# Fitting a helical minibinder to a copper-binding HMA domain

A binder for this site has to cover small nonpolar patches while satisfying the charged side chains and exposed backbone between them. The target is the HMA domain of copper-transporting ATPase 2 from Rhizobium meliloti, and the site spans a helix, neighbouring strands and loops.

Target sequence: VSTNFGIEGMTCASCVRRVEKAITAVPGVASANVNLATERATVQFDGEPDTLAVLHAIEKAGYAPR

Starting 80-residue minibinder: SSDDDDEILKEIAEMLAAIKEKVKGFKRLRRIHRSLVDEVDELAAAGGDATEEAKQLKKNAENFAKGVDEIRAAGAKEDD

The two are predicted to dock like this:
């Protein structure tokens, strides 16, 4: 299952690694792809999406989910 | 700085050079573009084995290029 998340504050290449690592550390996340231009992350879940957990991971990494 | 790392970084640099004109006029996109270019230079200078880092950067640059195209296409309809 694929879910898109808006993320503000990603202004550098190193931001991608930090955000992707934070998102993929959430149990149930299969992959995360971040697009700096569109300010979005596309997240693939193995089963039921745990969108709240992903939002918390983004905030904990220092970025603002939208 | 393995042969694999250098080849990947060269591909990224070529991609970023090819989209440089596309980001002109968008201050945020120019800043991000410069950051990607800087990362290429950093990995090239790192020395050791940076193959996985280079592959990740290539993916980031590819995604960025697609997003730039999307934004430009959306912006092209702004005029009266």
């Amino acid at each position: 299952v694929s879910t898109n998340f808006g993320i503000e504050g990603m202004t550098c290449a190193s931001c991608v690694r930090r955000v992707e690592k934070a998102i993929t550390a959430v149990p149930g996340v299969a992959s995360a792809n971040v697009n700096l231009a569109t300010e979005r992350a596309t997240v693939q879940f193995d089963g039921e999406p745990d969108t709240l957990a992903v939002l918390h991971a983004i905030e904990k990494a220092g970025y603002a989910p939208r | 700085s393995s042969d694999d790392d250098d080849e990947i970084l060269k591909e990224i640099a070529e991609m970023l050079a090819a989209i440089k004109e596309k980001v002109k006029g968008f201050k945020r996109l120019r800043r991000i573009h410069r950051s990607l270019v800087d990362e290429v230079d950093e990995l090239a200078a790192a020395g050791g084995d940076a193959t996985e880092e280079a592959k990740q950067l290539k993916k980031n640059a590819e995604n960025f290029a697609k997003g730039v195209d999307e934004i430009r296409a959306a912006g092209a309809k702004e005029d009266d």

All structures and binding outcomes here come from computation, and none has been measured. Each trial makes substitutions in the best design so far, called the template.

## Trial 1: Leu36Phe + Glu39Ile + Leu57Val

It would seem that these substitutions leave predicted affinity about where it was. Binder Phe36 and Ile39 keep their predecessors' contact with target Ala13 and reach target Leu36 and Ser14, respectively, while Val57 makes no lasting contact. Binder Asn63 loses its hydrogen bond to the target Val34 backbone, so gains and losses may cancel. The template stays.

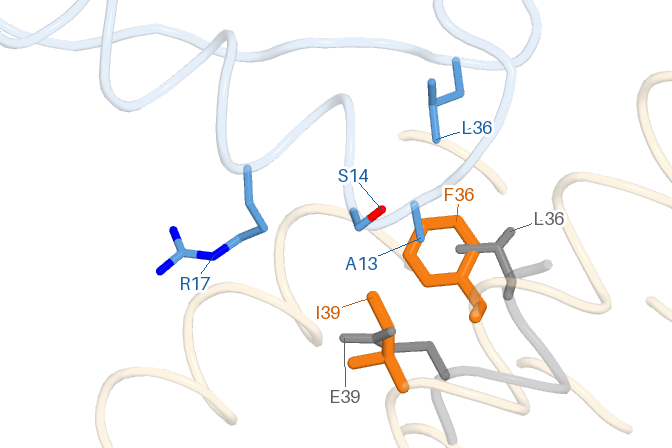
Leu36Phe + Glu39Ile, with old side chains in gray, new ones in orange, and target Ala13, Ser14, Arg17 and Leu36 in blue. These views use one predicted model apiece and draw its polar contacts as dashes; the description keeps to bonds found in a majority of the models.

## Trial 2: Asn60Val

Predicted affinity for Asn60Val is slightly improved. On binder helix 3, asparagine rests against target Val16, whereas valine touches target Ala13, Val16 and Leu36. These nonpolar neighbours probably suit a hydrocarbon better than an amide that needs hydrogen-bond partners. Although binder Ser35 and Leu36 lose contacts, Val60 enters the template.

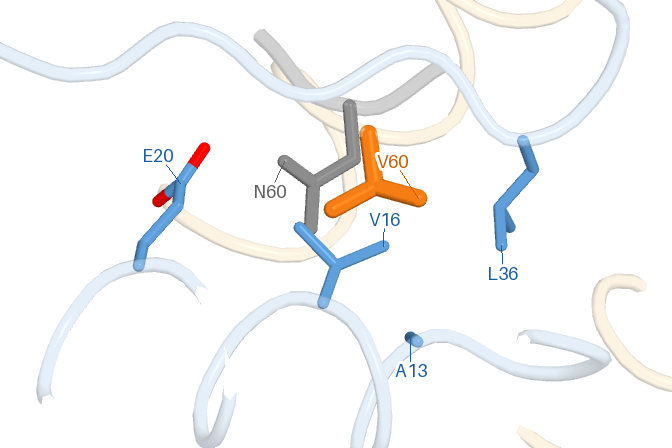
Asn60Val with target Ala13, Val16, Glu20 and Leu36.

## Trial 3: Gln56Asp

Against the template, Gln56Asp has similar modelled affinity. On helix 3, packing against target Arg17 becomes a salt bridge, which may only repay the cost of stripping water from the charges. Gln56 stays.

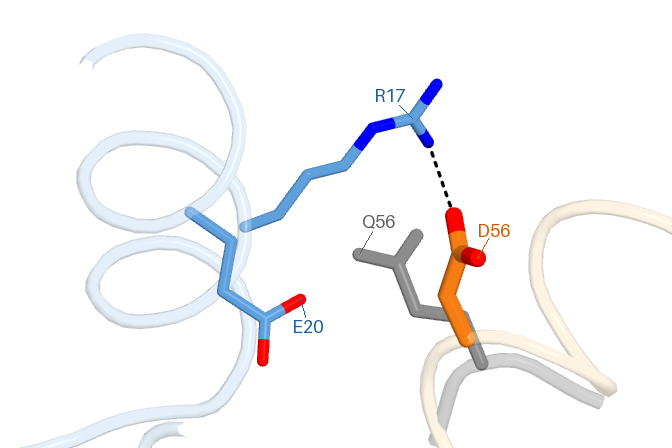
Gln56Asp with target Arg17 and Glu20.

## Trial 4: Arg28Leu + Glu53Asp + Phe64Ile

This combination appears to leave predicted affinity far lower. In the template, Arg28 hydrogen-bonds to the backbone of target Leu36 and Ala37, Phe64 lies against the same pair, and Glu53 has no steady partner. The variant cannot be placed reliably on the target, so its contacts offer no explanation. It is dropped.

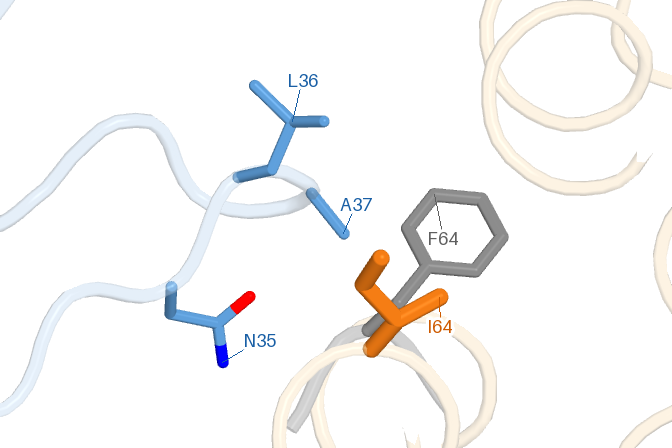
Phe64Ile with target Asn35, Leu36 and Ala37.

## Trial 5: Ser35Asn + Phe64Val + Arg72Ile

Expected affinity for this trio is improved. On helix 2, binder Asn35 hydrogen-bonds to the target Thr11 backbone, which serine only grazes. On helix 3, Val64 keeps target Leu36 but releases Ala37, and position 72 stays out of contact. Salt bridges also appear from binder Arg28 to target Glu39 and from binder Glu70 to target Arg40. The credit cannot be divided, and all three substitutions join the template.

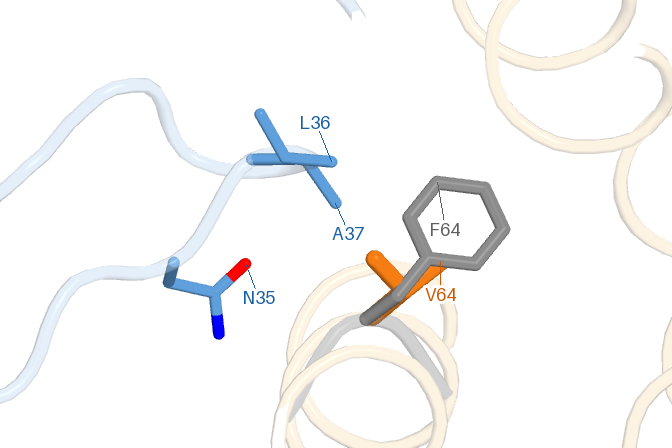
Phe64Val with target Asn35, Leu36 and Ala37.

## Trial 6: Asp38Glu

Compared with the template, Asp38Glu has similar computed affinity. Neither acid at this helix 2 position holds a target contact, so the extra methylene presumably has little to offer. Asp38 stays.

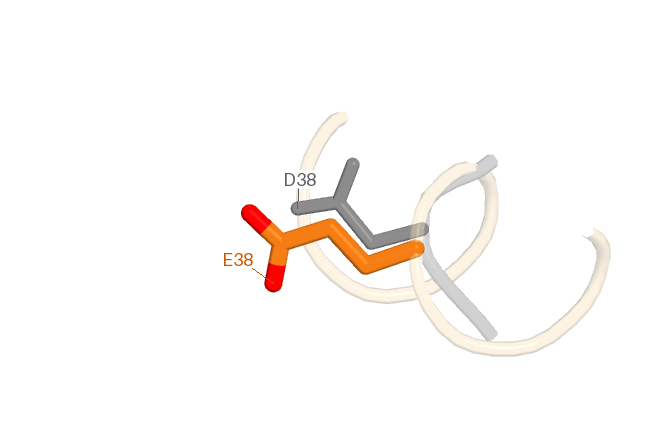
Asp38Glu, with no target residue near enough to draw.

## Trial 7: Val23Thr + Asp38Glu + Lys59Arg

It would seem that this set leaves predicted affinity slightly lower. Binder positions 23 and 38 remain off the interface. On helix 3, the salt bridge from Lys59 to target Glu20 fades to a glancing contact with arginine. That loss may contribute, as might a polar threonine disturbing helix 1. The template is kept.

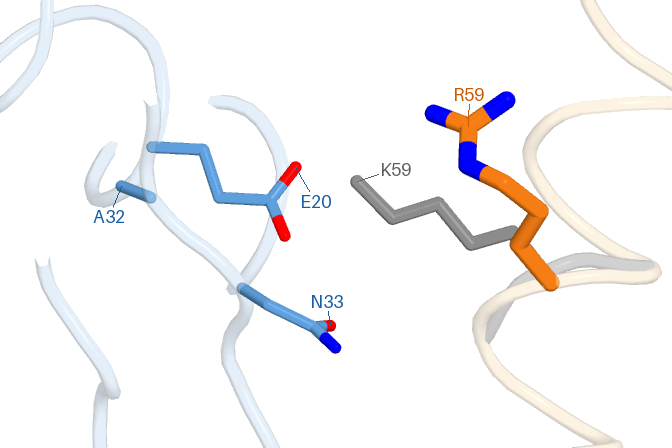
Lys59Arg with target Glu20, Ala32 and Asn33.

## Trial 8: Val60Asn

Modelled affinity for Val60Asn is severely compromised. Asparagine still touches target Ala13 and Val16, even hydrogen-bonding to the Ala13 backbone, but binder positions 60 and 64 both lose target Leu36. The salt bridges from binder Arg28 and Glu70 also go. The penalty exceeds the gain in trial 2, suggesting that this template depends more on Val60, which stays.

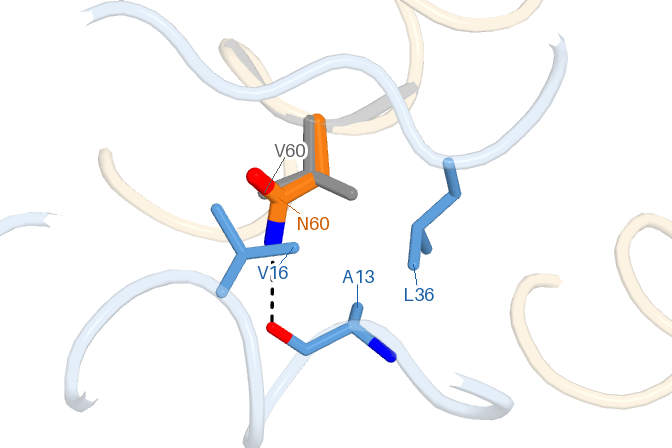
Val60Asn with target Ala13, Val16 and Leu36.

## Trial 9: Lys59Arg

Lys59Arg alone gives predicted affinity similar to the template's. Either positive side chain forms a salt bridge with target Glu20, and Lys59 is kept. Since Asp38Glu is also neutral alone, the dip in trial 7 may reflect Val23Thr or the combination.

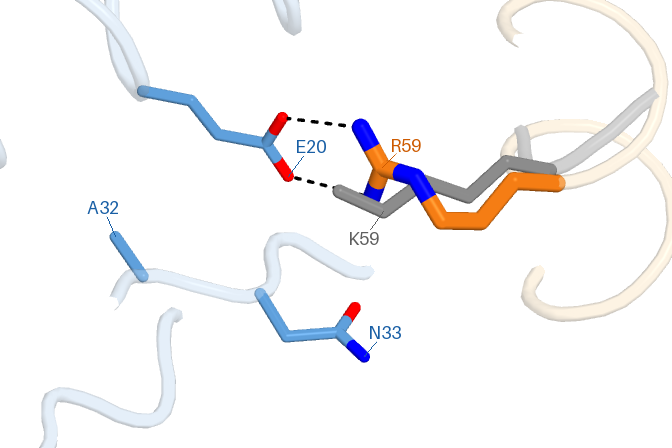
Lys59Arg beside target Glu20, Ala32 and Asn33.

## Trial 10: Asn35Ser + Gln56Asp + Lys59Arg

These substitutions appear to leave computed affinity lower. Binder Ser35 touches target Cys12 but lacks asparagine's hydrogen bond to the Thr11 backbone. Binder Asp56 leans on target Arg17, Arg59 keeps the bridge to target Glu20, and binder Glu39 leaves target Ala13 for Arg17. Lost backbone bonding is a plausible cause, though Asp56 may contribute. Nothing carries forward.

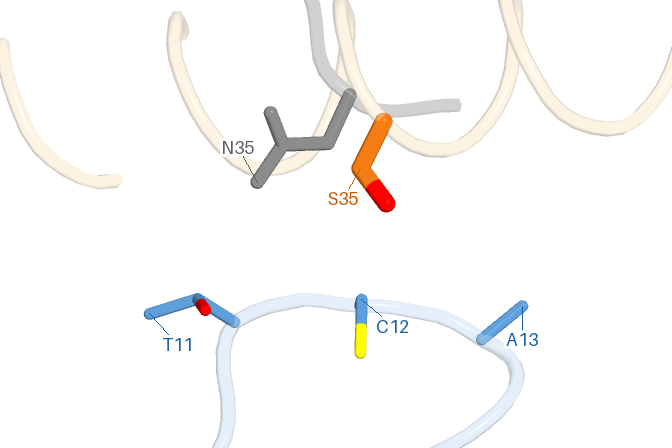
Asn35Ser with target Thr11, Cys12 and Ala13.

## Trial 11: Arg28Ile

Predicted affinity for Arg28Ile is compromised. From helix 2, arginine hydrogen-bonds to the backbone of target Leu36 and Ala37, and both packs and pairs its charge with target Glu39. Isoleucine finds no lasting target contact, so it seems to give these up without a replacement. Arg28 stays.

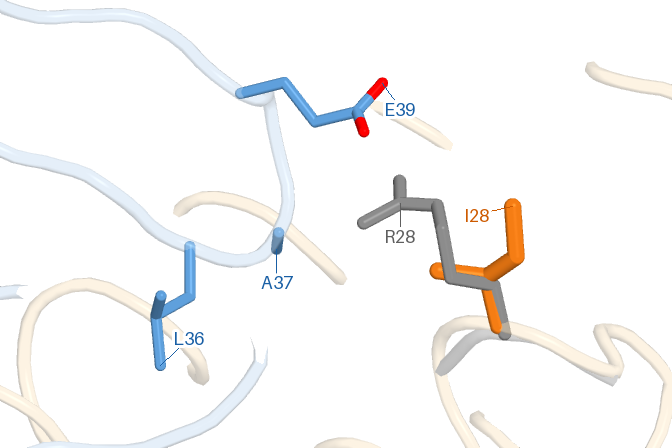
Arg28Ile with target Leu36, Ala37 and Glu39.

## Trial 12: Asn35Ser + Lys59Arg + Val64Phe

Relative to the template, this variant has lower expected affinity. Binder Phe64 regains target Ala37 and Arg59 holds target Glu20, but binder positions 35, 39 and 63 lose hydrogen bonds to target Thr11, Ala13 and Asn33, respectively. Because Lys59Arg is neutral alone, one or both reversions are probably responsible. The template stands.

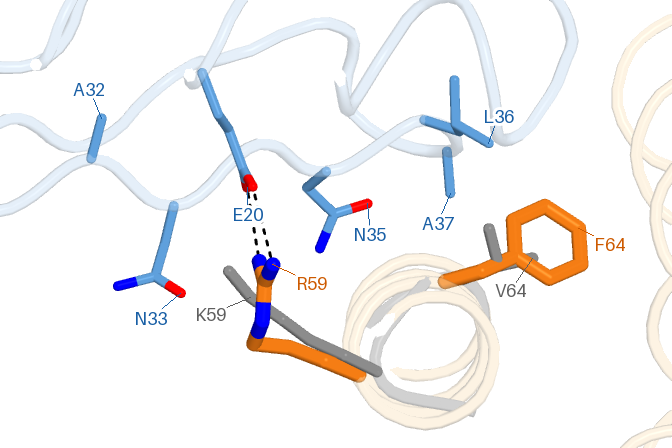
Val64Phe + Lys59Arg with target Glu20, Asn33, Leu36 and Ala37.

## Trial 13: Asn63Ser

It would seem that Asn63Ser leaves modelled affinity lower. From helix 3, asparagine hydrogen-bonds to target Asn33 and the Val34 backbone and lies against target Asn35. Serine retains only the bond from its own backbone to target Asn35, probably being too short to bridge to the strand as the amide does. Asn63 stays.

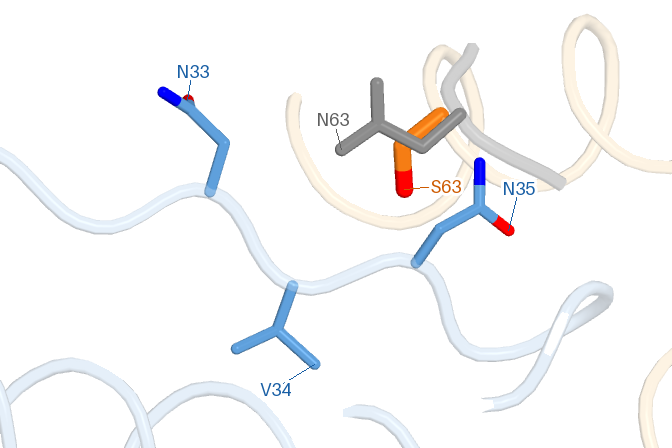
Asn63Ser with target Asn33, Val34 and Asn35.

## Trial 14: Gln56Tyr + Leu57Phe + Val64Thr

Computed affinity for this helix 3 set is essentially unaltered. In place of marginal contacts, binder Tyr56 lies against target Arg17 and hydrogen-bonds to Glu20, and binder Phe57 meets target Ala13. However, Thr64 only brushes target Leu36, so the aromatic gains may be offset by looser packing there. The template is unchanged.

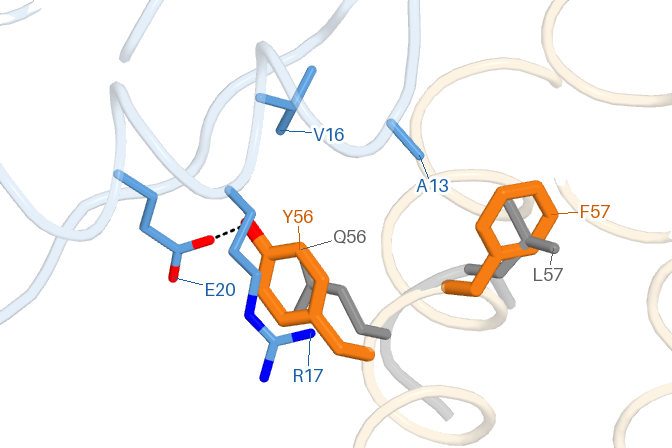
Gln56Tyr + Leu57Phe with target Ala13, Val16, Arg17 and Glu20.

## Trial 15: Leu36Met + Val60Met + Gly67Tyr

Against the template, this variant has far lower predicted affinity. Binder Met36 loses a faint contact with target Ala13, and Met60 keeps target Ala13 and Val16 but not Leu36. Binder Tyr67 presses on target Ala37 and Thr38, which glycine hardly reaches, while binder Leu29 loses Ala37. The added bulk may unseat the helices, but no single substitution can be blamed. All are discarded.

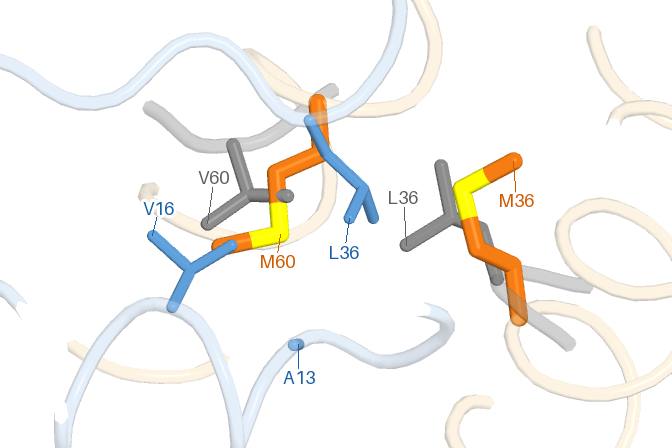
Val60Met + Leu36Met with target Ala13, Val16 and Leu36.

## Trial 16: Gln56Asp

On this template, Gln56Asp appears to leave expected affinity slightly lower. Glutamine skims the target helix, while aspartate touches target Arg17 without the salt bridge of trial 3. Binder Glu70 loses target Arg40, but that also happens in neutral trials, so the contacts do not clearly explain the dip. Gln56 stays.

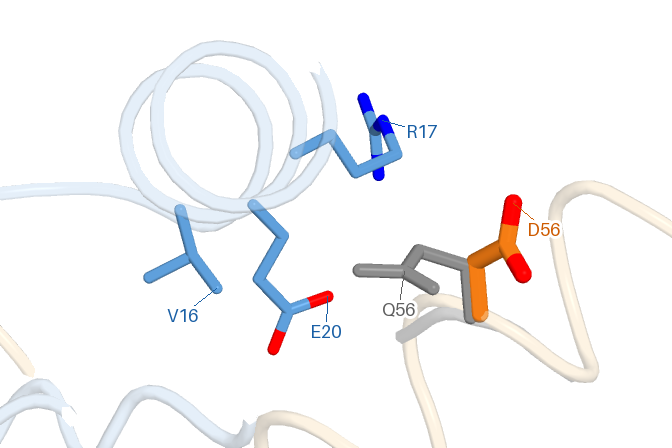
Gln56Asp with target Val16, Arg17 and Glu20.

## Trial 17: Lys20Arg

Modelled affinity for Lys20Arg is essentially unaltered. This helix 1 position keeps its charge and has no steady target contact with either side chain. The template keeps Lys20.

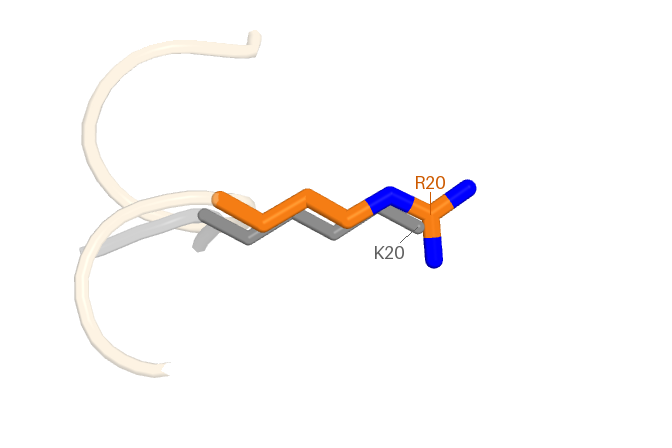
Lys20Arg, with no target residue near enough to draw.

## Trial 18: Ala18Glu + Asn35Ser + Val60Asn

Compared with the template, this variant has lower computed affinity. Binder position 18 remains off the interface, and Ser35 trades the backbone bond to target Thr11 for one to Ala13. Binder Asn60 keeps only target Val16, and Val64 loses target Leu36. As in trial 8, poorer nonpolar packing is a likely contributor. The template stays.

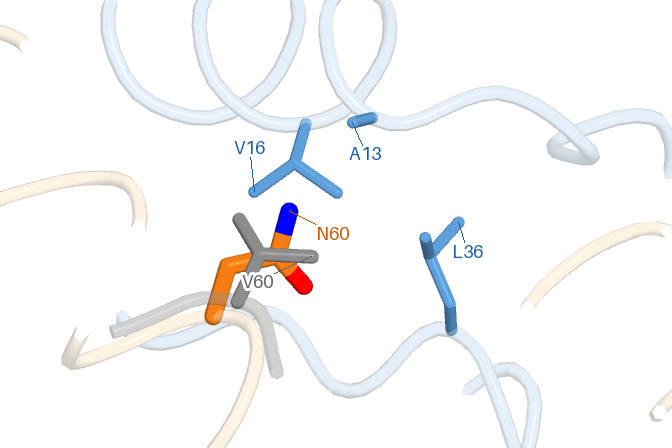
Val60Asn beside target Ala13, Val16 and Leu36.

## Trial 19: Arg28Leu

It would seem that Arg28Leu leaves predicted affinity higher. Leucine gives up arginine's hydrogen bonds and salt bridge but still rests on target Glu39. Binder Asn35 adds a hydrogen bond to target Thr11 and contact with Cys12.

Leucine may cost less to remove from water than arginine, and because it branches farther from the backbone, it may fit where isoleucine cannot. The loss in trial 4 therefore probably involves the other substitutions or the earlier template. Leu28 is adopted.

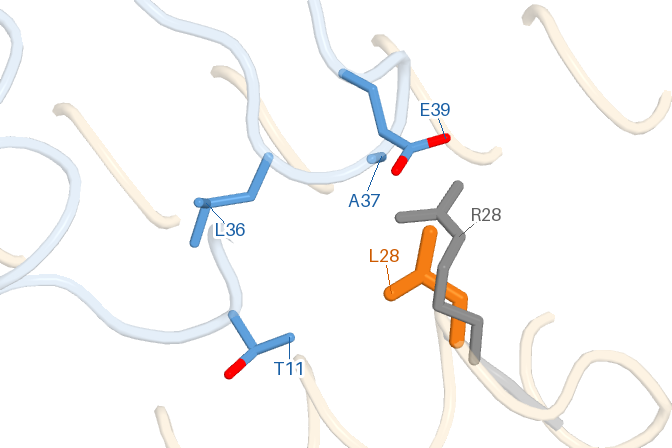
Arg28Leu with target Thr11, Leu36, Ala37 and Glu39.

## What this target wants from a binder

The best design carries Arg28Leu + Ser35Asn + Asn60Val + Phe64Val + Arg72Ile. It has a confidently modelled interface and is predicted to bind far better than the start.

Final sequence: SSDDDDEILKEIAEMLAAIKEKVKGFKLLRRIHRNLVDEVDELAAAGGDATEEAKQLKKVAENVAKGVDEIIAAGAKEDD

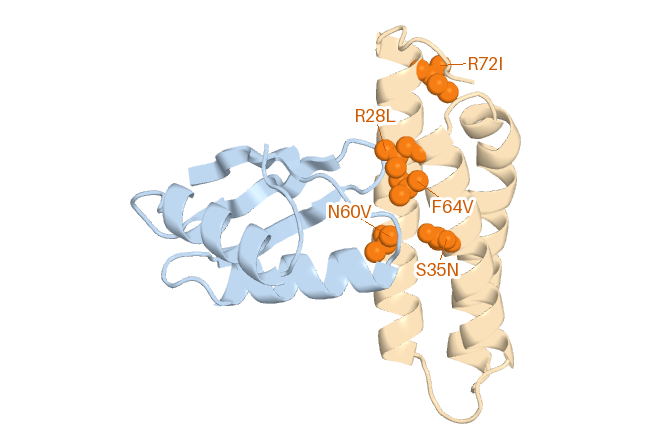
The final complex, with the target in pale blue, the binder in pale orange and side chains that differ from the start as orange spheres.

The predictions favor compact nonpolar packing at the centre. Binder Val60 covers target Ala13, Val16 and Leu36. Binder Ile32 and Val64 also meet that leucine, while binder Leu29 and Ile71 cover target Ala37. At binder position 28, leucine is preferred to arginine, and arginine to isoleucine.

Around this patch, they favor amides that reach exposed backbone: binder Asn63 at target Val34 and, on evidence from combined substitutions only, binder Asn35 at target Thr11. Binder Glu39 also bonds to the target Ala13 backbone, and either lysine or arginine at binder position 59 can pair with target Glu20.

The predictions argue against asparagine at binder position 60, serine at 63 and probably at 35, and the combination Leu36Met + Val60Met + Gly67Tyr. Aspartate at 56 brings no modelled benefit despite the nearby target Arg17, and neither do the conservative substitutions tried away from the interface.